User: The target is a DUF6894 domain-containing protein from Bradyrhizobium, possibly just one domain of it: MRRFFFDLMLGNIVKIDPGGMVFECPEATFVVANEMASHLFVWRDDLRGRDACIRVRDTDGREIYRAAVWSENLEKVGWDEV

The starting design is an 83-residue minibinder: MRERLIRMQVLLKALRLLAEELAGKSTEENERIEALAEQLREILDDLVEEVRRSGASEEERRMLAEAQRELDEIEALIRRKIQ

Predicted complex (target, then binder):
Amino acid sequence: MRRFFFDLMLGNIVKIDPGGMVFECPEATFVVANEMASHLFVWRDDLRGRDACIRVRDTDGREIYRAAVWSENLEKVGWDEV
Amino acid sequence: MRERLIRMQVLLKALRLLAEELAGKSTEENERIEALAEQLREILDDLVEEVRRSGASEEERRMLAEAQRELDEIEALIRRKIQ
């Protein structure tokens, strides 16, 4: 079980995920990062910076994955799907 | 239940990011962020009631408690930024 963090990158501004989430393997974080990006996609005009993305970071600070908020392959996911 | 709690954690992380970046910038954005927080609170309350009614594993109860704390912090953050 390892902890990973999901930061928001807005151009050169970084919003750090303070809590992270625990996963058994790194690959499981890719789905979560894509889901976060999909939820932020609805807000894309309100977010500054063209390069909005979710960065997955491990406890060593190493980036292992990045999901772009503006990706054409993101599905629009409603906030009521829980 | 576990999958619903994972999705709740994802939504809470997204909401925190939106609140930190957008809350306090305009009345329109404030209303949208407050509406999202209220929506997540309703979903979380439903999960709490389901656990009370049907029970949950120790891990699921821990995840639920973490979600409750996270939303409490986000609501406080929103209040600070708007007022």
């Amino acid at each position: 079980m390892r902890r990973f963090f999901f930061d928001l990158m807005l151009g050169n501004i970084v919003k750090i995920d303070p809590g992270g989430m625990v996963f058994e393997c790194p690959e499981a974080t890719f789905v979560v990062a894509n889901e976060m990006a999909s939820h932020l996609f609805v807000w894309r005009d309100d977010l500054r910076g063209r390069d909005a993305c979710i960065r997955v970071r491990d406890t060593d600070g190493r980036e292992i994955y990045r999901a772009a908020v503006w990706s054409e392959n993101l599905e629009k996911v409603g906030w009521d799907e829980v | 239940m576990r999958e619903r709690l994972i999705r709740m954690q994802v939504l809470l992380k997204a909401l925190r990011l939106l609140a930190e970046e957008l809350a306090g910038k305009s009345t329109e954005e404030n209303e949208r962020i407050e509406a999202l927080a209220e929506q997540l609170r309703e979903i979380l309350d439903d999960l709490v009631e389901e656990v009370r009614r049907s029970g949950a594993s120790e891990e699921e109860r821990r995840m639920l408690a973490e979600a409750q704390r996270e939303l409490d912090e986000i609501e406080a953050l929103i209040r600070r930024k708007i007022q």

Where do they meet?

Reply: The binder's first helix lies against a target helix bearing Val32, Glu35, Met36, His39, Leu40 and Trp43, and reaches strand residues Phe6, Leu8, Lys15 and Met21 and loop residues Asp17 and Gly20. Its second helix also meets Trp43, and both touch the target's Trp79. All structures and binding outcomes here are computed, not measured.

User: What happens with R7F, L18I and K25H?

Reply: They give a predicted loss. Binder Arg7 forms a salt bridge with target Glu35, which phenylalanine cannot do, while Leu18 rests on the target's Leu40, Trp43 and Trp79. Lys25, in a loop, has no stable contact. The variant cannot be placed reliably, so the cause is unresolved, and the start remains the working design.

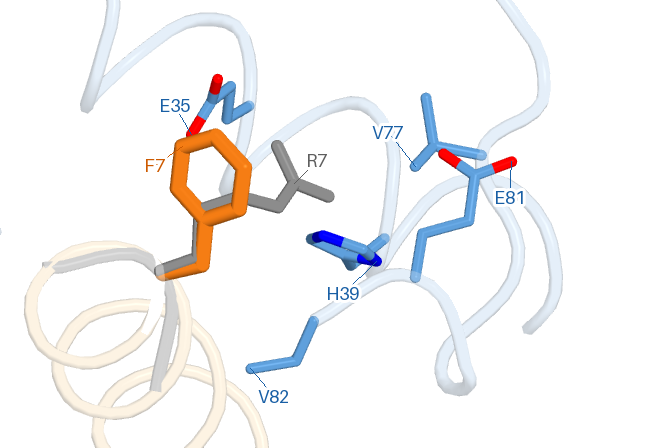
R7F laid onto the earlier pose near target Glu35 and Val82, with the old side chain gray, the new one orange and target residues blue. Dashes in these pictures mark polar contacts in a single prediction; the text counts only contacts that most of the models share.

User: How about L11W, R32M and I33Y?

Reply: This variant is also a predicted loss, with no dependable pose. Binder Leu11 fits against target His39, Trp79 and Val82, where tryptophan may be too bulky. On the second helix, Arg32 and Ile33 both touch target Trp43, and methionine cannot keep Arg32's salt bridge to target Asp46.

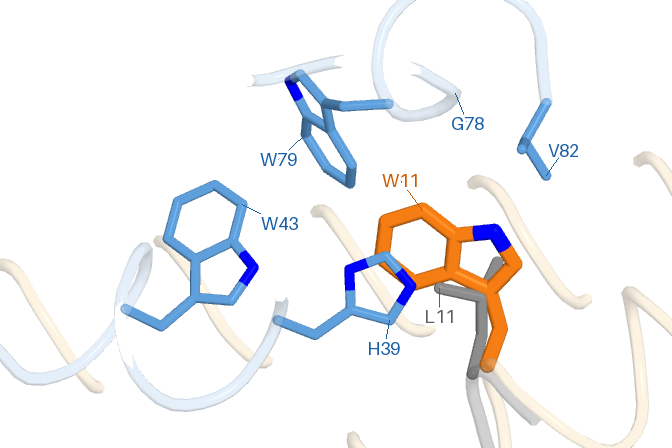
L11W near target His39, Trp79 and Val82.

User: And R4M, R7K and V10L?

Reply: The predicted loss is large. Binder Val10 nestles against target Val32, Glu35 and Met36, and the longer leucine might crowd them. Lysine keeps the charge at position 7, and Arg4 only grazes target Val82. With the placement uncertain, no single change can be blamed.

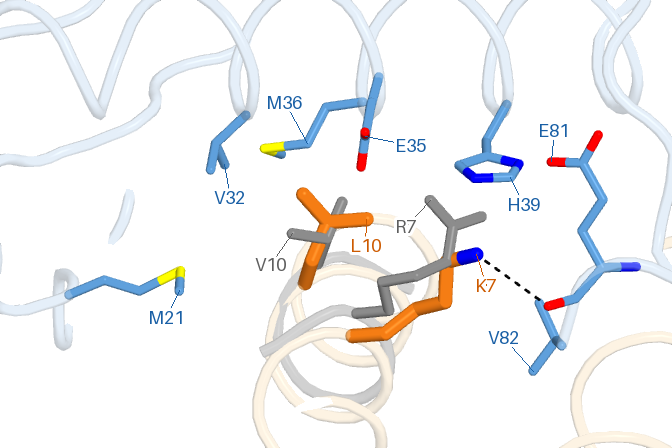
V10L and R7K near target Val32, Glu35 and Met36.

User: What does E59H do alone?

Reply: Predicted binding is essentially unchanged. Neither side chain at this third-helix position holds a contact with the target. Binder Leu17 picks up target Lys15, but the working design stays as it is.

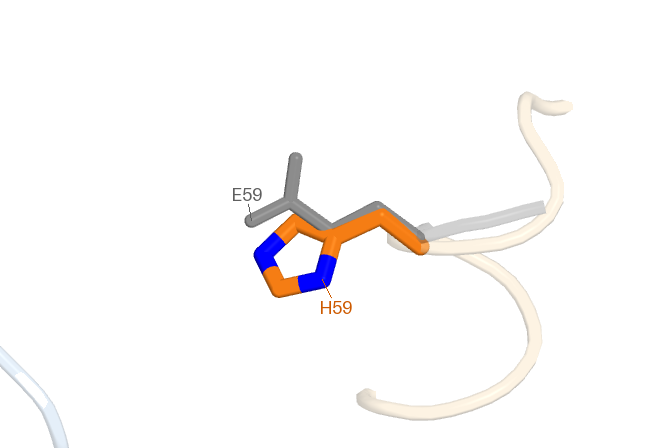
E59H, with no target residue close enough to draw.

User: What about K13L, R16W and K25W?

Reply: Together they bring a predicted loss and an unresolved pose. Binder Lys13 lies along target Phe6, Met21 and Met36, pairs with Asp17 and hydrogen-bonds to the Gly20 backbone. Leucine offers the greasy part without the charged tip, a plausible cost. The two tryptophans could matter too, although Arg16 only brushes target Pro18 and Lys25 has no regular partner.

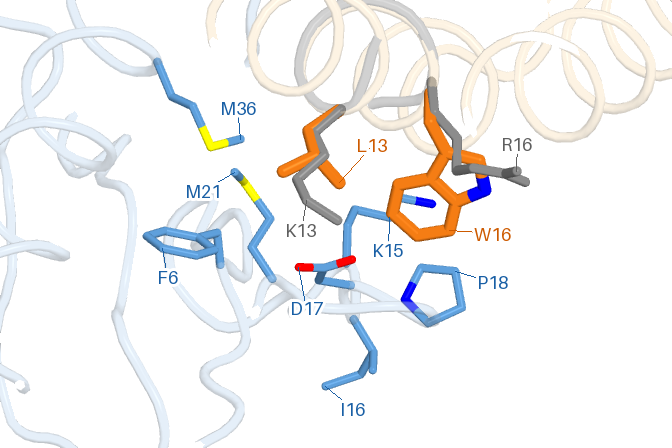
K13L and R16W laid onto the earlier pose near target Phe6, Asp17 and Pro18.

User: How do R7W, L11Y and I33V fare?

Reply: They produce a large predicted loss, again without a reliable placement. Tryptophan gives up binder Arg7's pairing with target Glu35, tyrosine adds bulk beside target His39, and valine shortens a side chain touching target Trp43. Aromatics at 7 and 11 may fit poorly, but they come only in combinations.

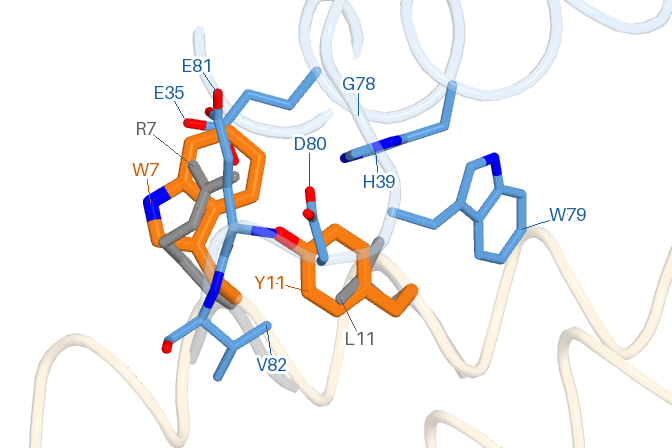
R7W and L11Y laid onto the earlier pose near target Glu35, His39 and Trp79.

User: What comes of R7K, Q9R and R62Q?

Reply: A predicted gain makes this the working design. Binder Arg9 keeps glutamine's packing on target Met21 and adds a hydrogen bond to the Gly20 backbone. Lys7 still pairs with target Glu35 but loses the contacts with Glu81 and Val82, and position 62 stays off the interface.

Elsewhere, binder Ala14 meets target Leu40 and Glu66 pairs with target Arg3, though binder Glu70 comes near the like-charged target Asp17. Arg9 is a plausible contributor, but is not isolated. Lysine at 7 is evidently tolerable, so the earlier loss with R7K more likely involves its companions.

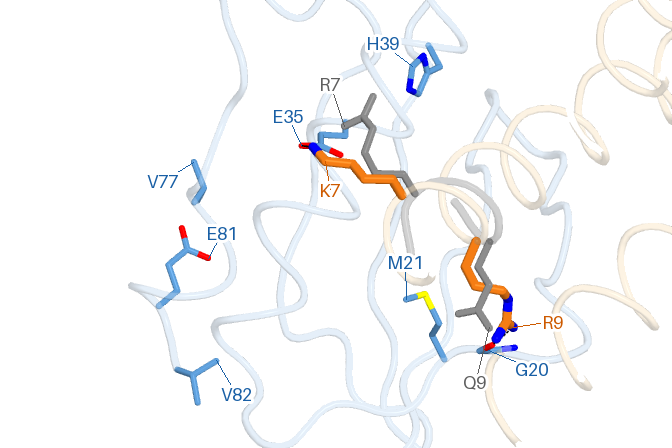
R7K and Q9R near target Gly20, Met21 and Glu35.

User: From there, what do I6M, E20Q and E66R do?

Reply: The result is a large predicted loss, with no trustworthy pose. Arginine at binder position 66 would turn the salt bridge with target Arg3 into a repulsion. Ile6 touches target Met21 and Glu20 skims target Lys15, so those changes may contribute as well.

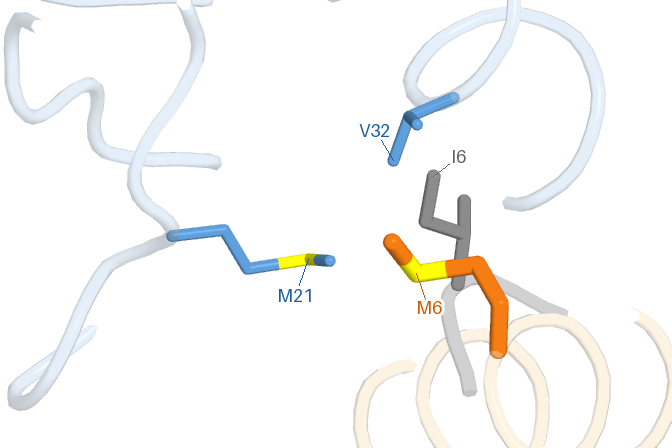
I6M near target Met21 and Val32.

User: And V10R, K13D and L15R?

Reply: Here too the predicted loss is large, and the binder's position is uncertain. Arginine puts a long, charged chain where binder Val10 meets target Val32 and Met36. Aspartate at 13 would face target Asp17 with the same charge. Either could be costly, whereas Leu15 has only a glancing contact with target Trp43.

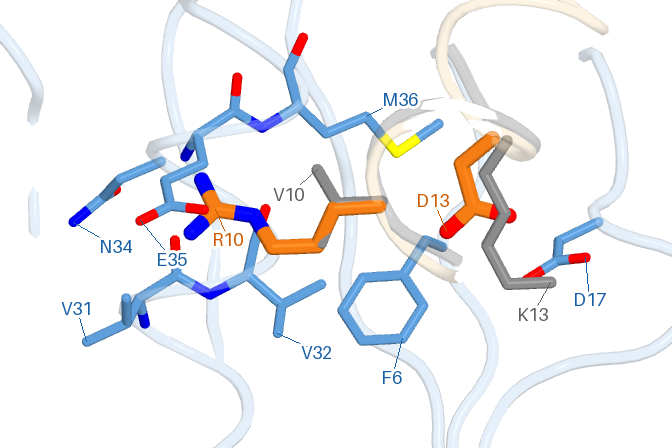
K13D and V10R laid onto the earlier pose near target Asp17, Val32 and Met36.

User: Does L17I matter?

Reply: It makes no appreciable predicted difference and is not kept. Like leucine, isoleucine at binder position 17 sits against target Leu8, Met36 and Leu40, giving up only Lys15. This hydrophobic patch seems to accept either shape.

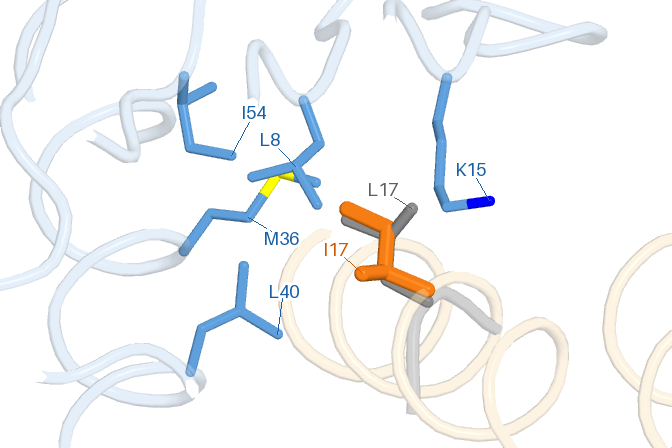
L17I near target Leu8, Lys15, Met36 and Leu40.

User: What about R2V, L36F and E66Q?

Reply: That combination is a predicted loss. Binder position 2 stays away from the target, and Phe36 touches target Trp43 just as leucine does. Neutral Gln66, however, loses the salt bridge to target Arg3. The first helix also sheds contacts: Arg9 with the target's Gly20 backbone, Lys13 with Phe6, and Arg16 with Pro18. Both variants that remove Glu66 do worse, which suggests its charge helps, though neither isolates it.

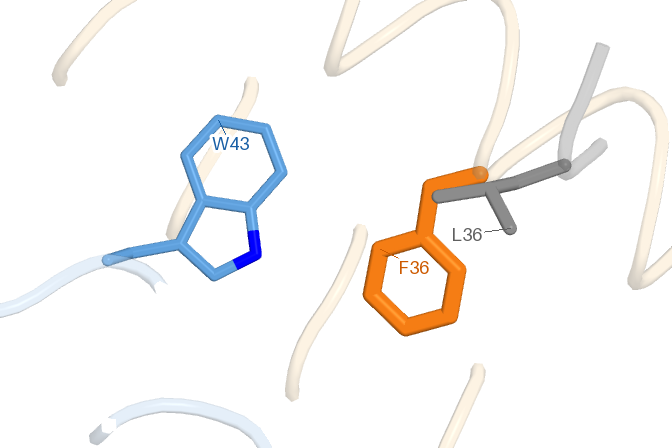
L36F beside target Trp43.

User: What is the effect of E21R?

Reply: This single change causes a large predicted loss. Binder Glu21 forms a salt bridge with target Lys15, and arginine would set positive against positive, with target Arg44 also nearby. No reliable pose emerges, so repulsion is an inference, but the loss belongs to this position.

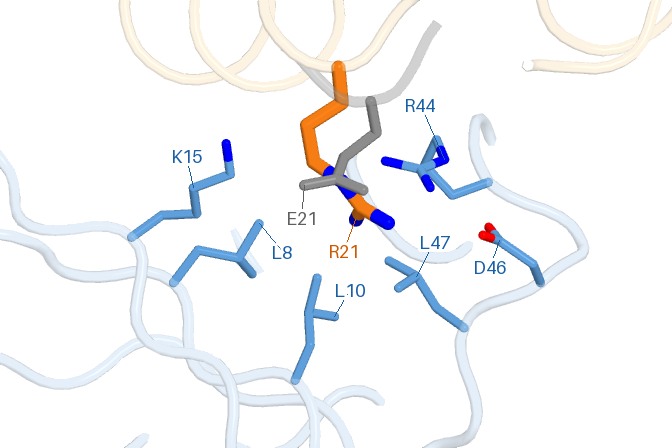
E21R near target Leu10, Lys15 and Arg44.

User: How do A14V, L17I and Q39E turn out?

Reply: They yield a predicted gain and are all carried into the working design. Binder Ala14 touches target Leu40 and Trp43, while the larger valine reaches Met36, His39 and Leu40. Ile17 holds target Leu8 and Leu40 but lets go of Lys15 and Met36. Position 39 has no stable contact before or after, and Lys7 loses its bridge to target Glu35. Since L17I alone is neutral, fuller packing by Val14 is a reasonable but unproven explanation.

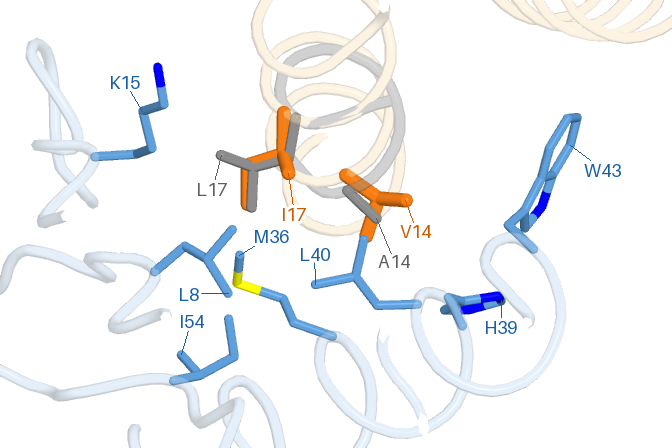
L17I and A14V near target Leu8, Met36, His39 and Leu40.

User: What does T27N do?

Reply: The prediction stays level, and the change is left out. Neither threonine nor asparagine at this spot on the binder's second helix engages the target.

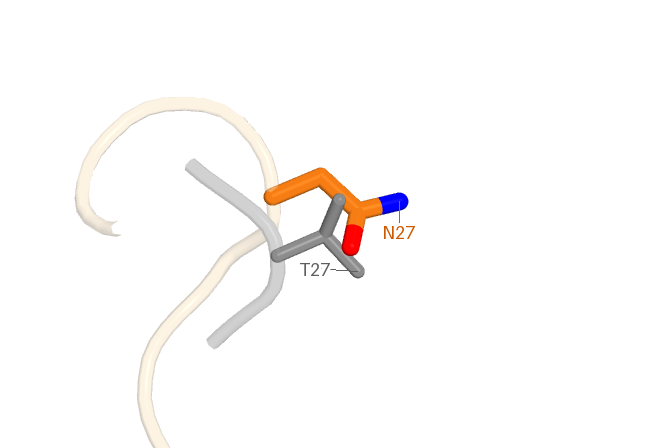
T27N, with no target residue within drawing range.

User: And E21D?

Reply: Predicted binding holds about even, so glutamate stays. In the current working design, binder Glu21 only brushes target Lys15 and Arg44, whereas aspartate forms salt bridges with both. Those closer contacts bring no clear benefit. Set beside E21R, this suggests that charge matters more here than length.

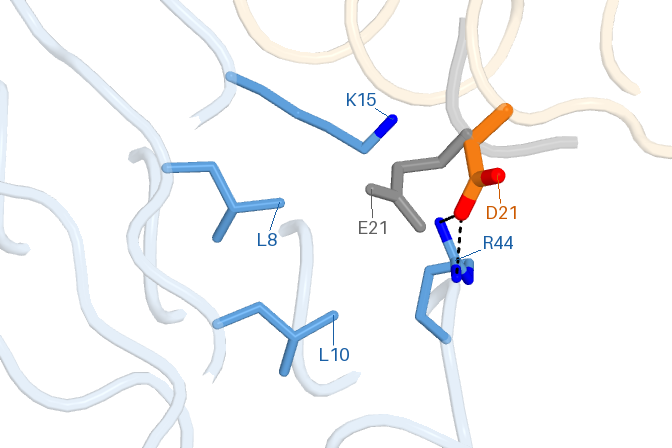
E21D near target Lys15 and Arg44.

User: What happens with E29Q?

Reply: It earns a predicted gain and joins the working design. Neither residue at binder position 29 has a lasting target contact. Elsewhere, binder Leu22 gains target Asp46 and Leu18 loses target Arg44. Glu29 lies near Asp46 in the starting design, so removing its charge may ease repulsion, but the contacts do not establish that.

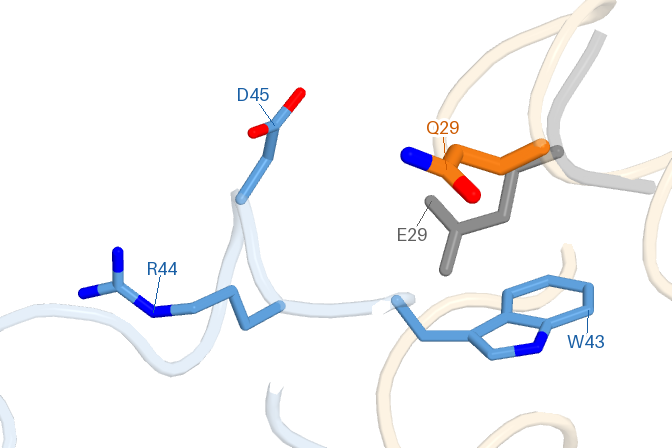
E29Q near target Trp43, Arg44 and Asp45.

User: Which design is best overall?

Reply: The one carrying R7K, Q9R, A14V, L17I, E29Q, Q39E and R62Q, a large predicted gain over the start, with a confidently modelled interface.

Its sequence is: MRERLIKMRVLLKVLRILAEELAGKSTEQNERIEALAEELREILDDLVEEVRRSGASEEERQMLAEAQRELDEIEALIRRKIQ

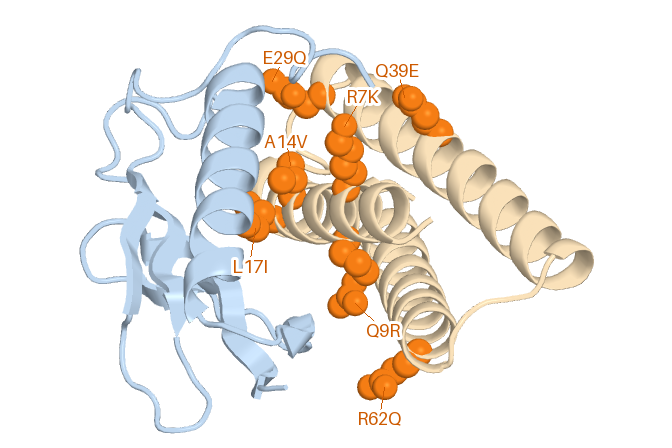
The final complex, with the target pale blue, the binder pale orange and side chains that differ from the start as orange spheres.

User: So what does this target want from a binder?

Reply: The predictions favor a helix with compact hydrophobic side chains along its contact face: Val10 against target Val32 and Met36, Leu11 against His39, Val14 against Met36 and Leu40, and isoleucine or leucine at 17 against Leu8 and Leu40. Binder Leu18, Leu22, Arg32 and Ile33 cover target Trp43.

Around that core, they favor matched polar groups. Binder Lys13 pairs with target Asp17 and, like Arg9, bonds to the Gly20 backbone. An acid at 21 faces target Lys15, Glu66 faces target Arg3, and neutral glutamine is preferred to glutamate at 29.

The clearest thing to avoid is arginine at 21. On the weaker evidence of combined changes, the predictions also disfavor aromatics at 7 or 11, larger residues at 10, and giving up the positive charge at 13 or the negative charge at 66.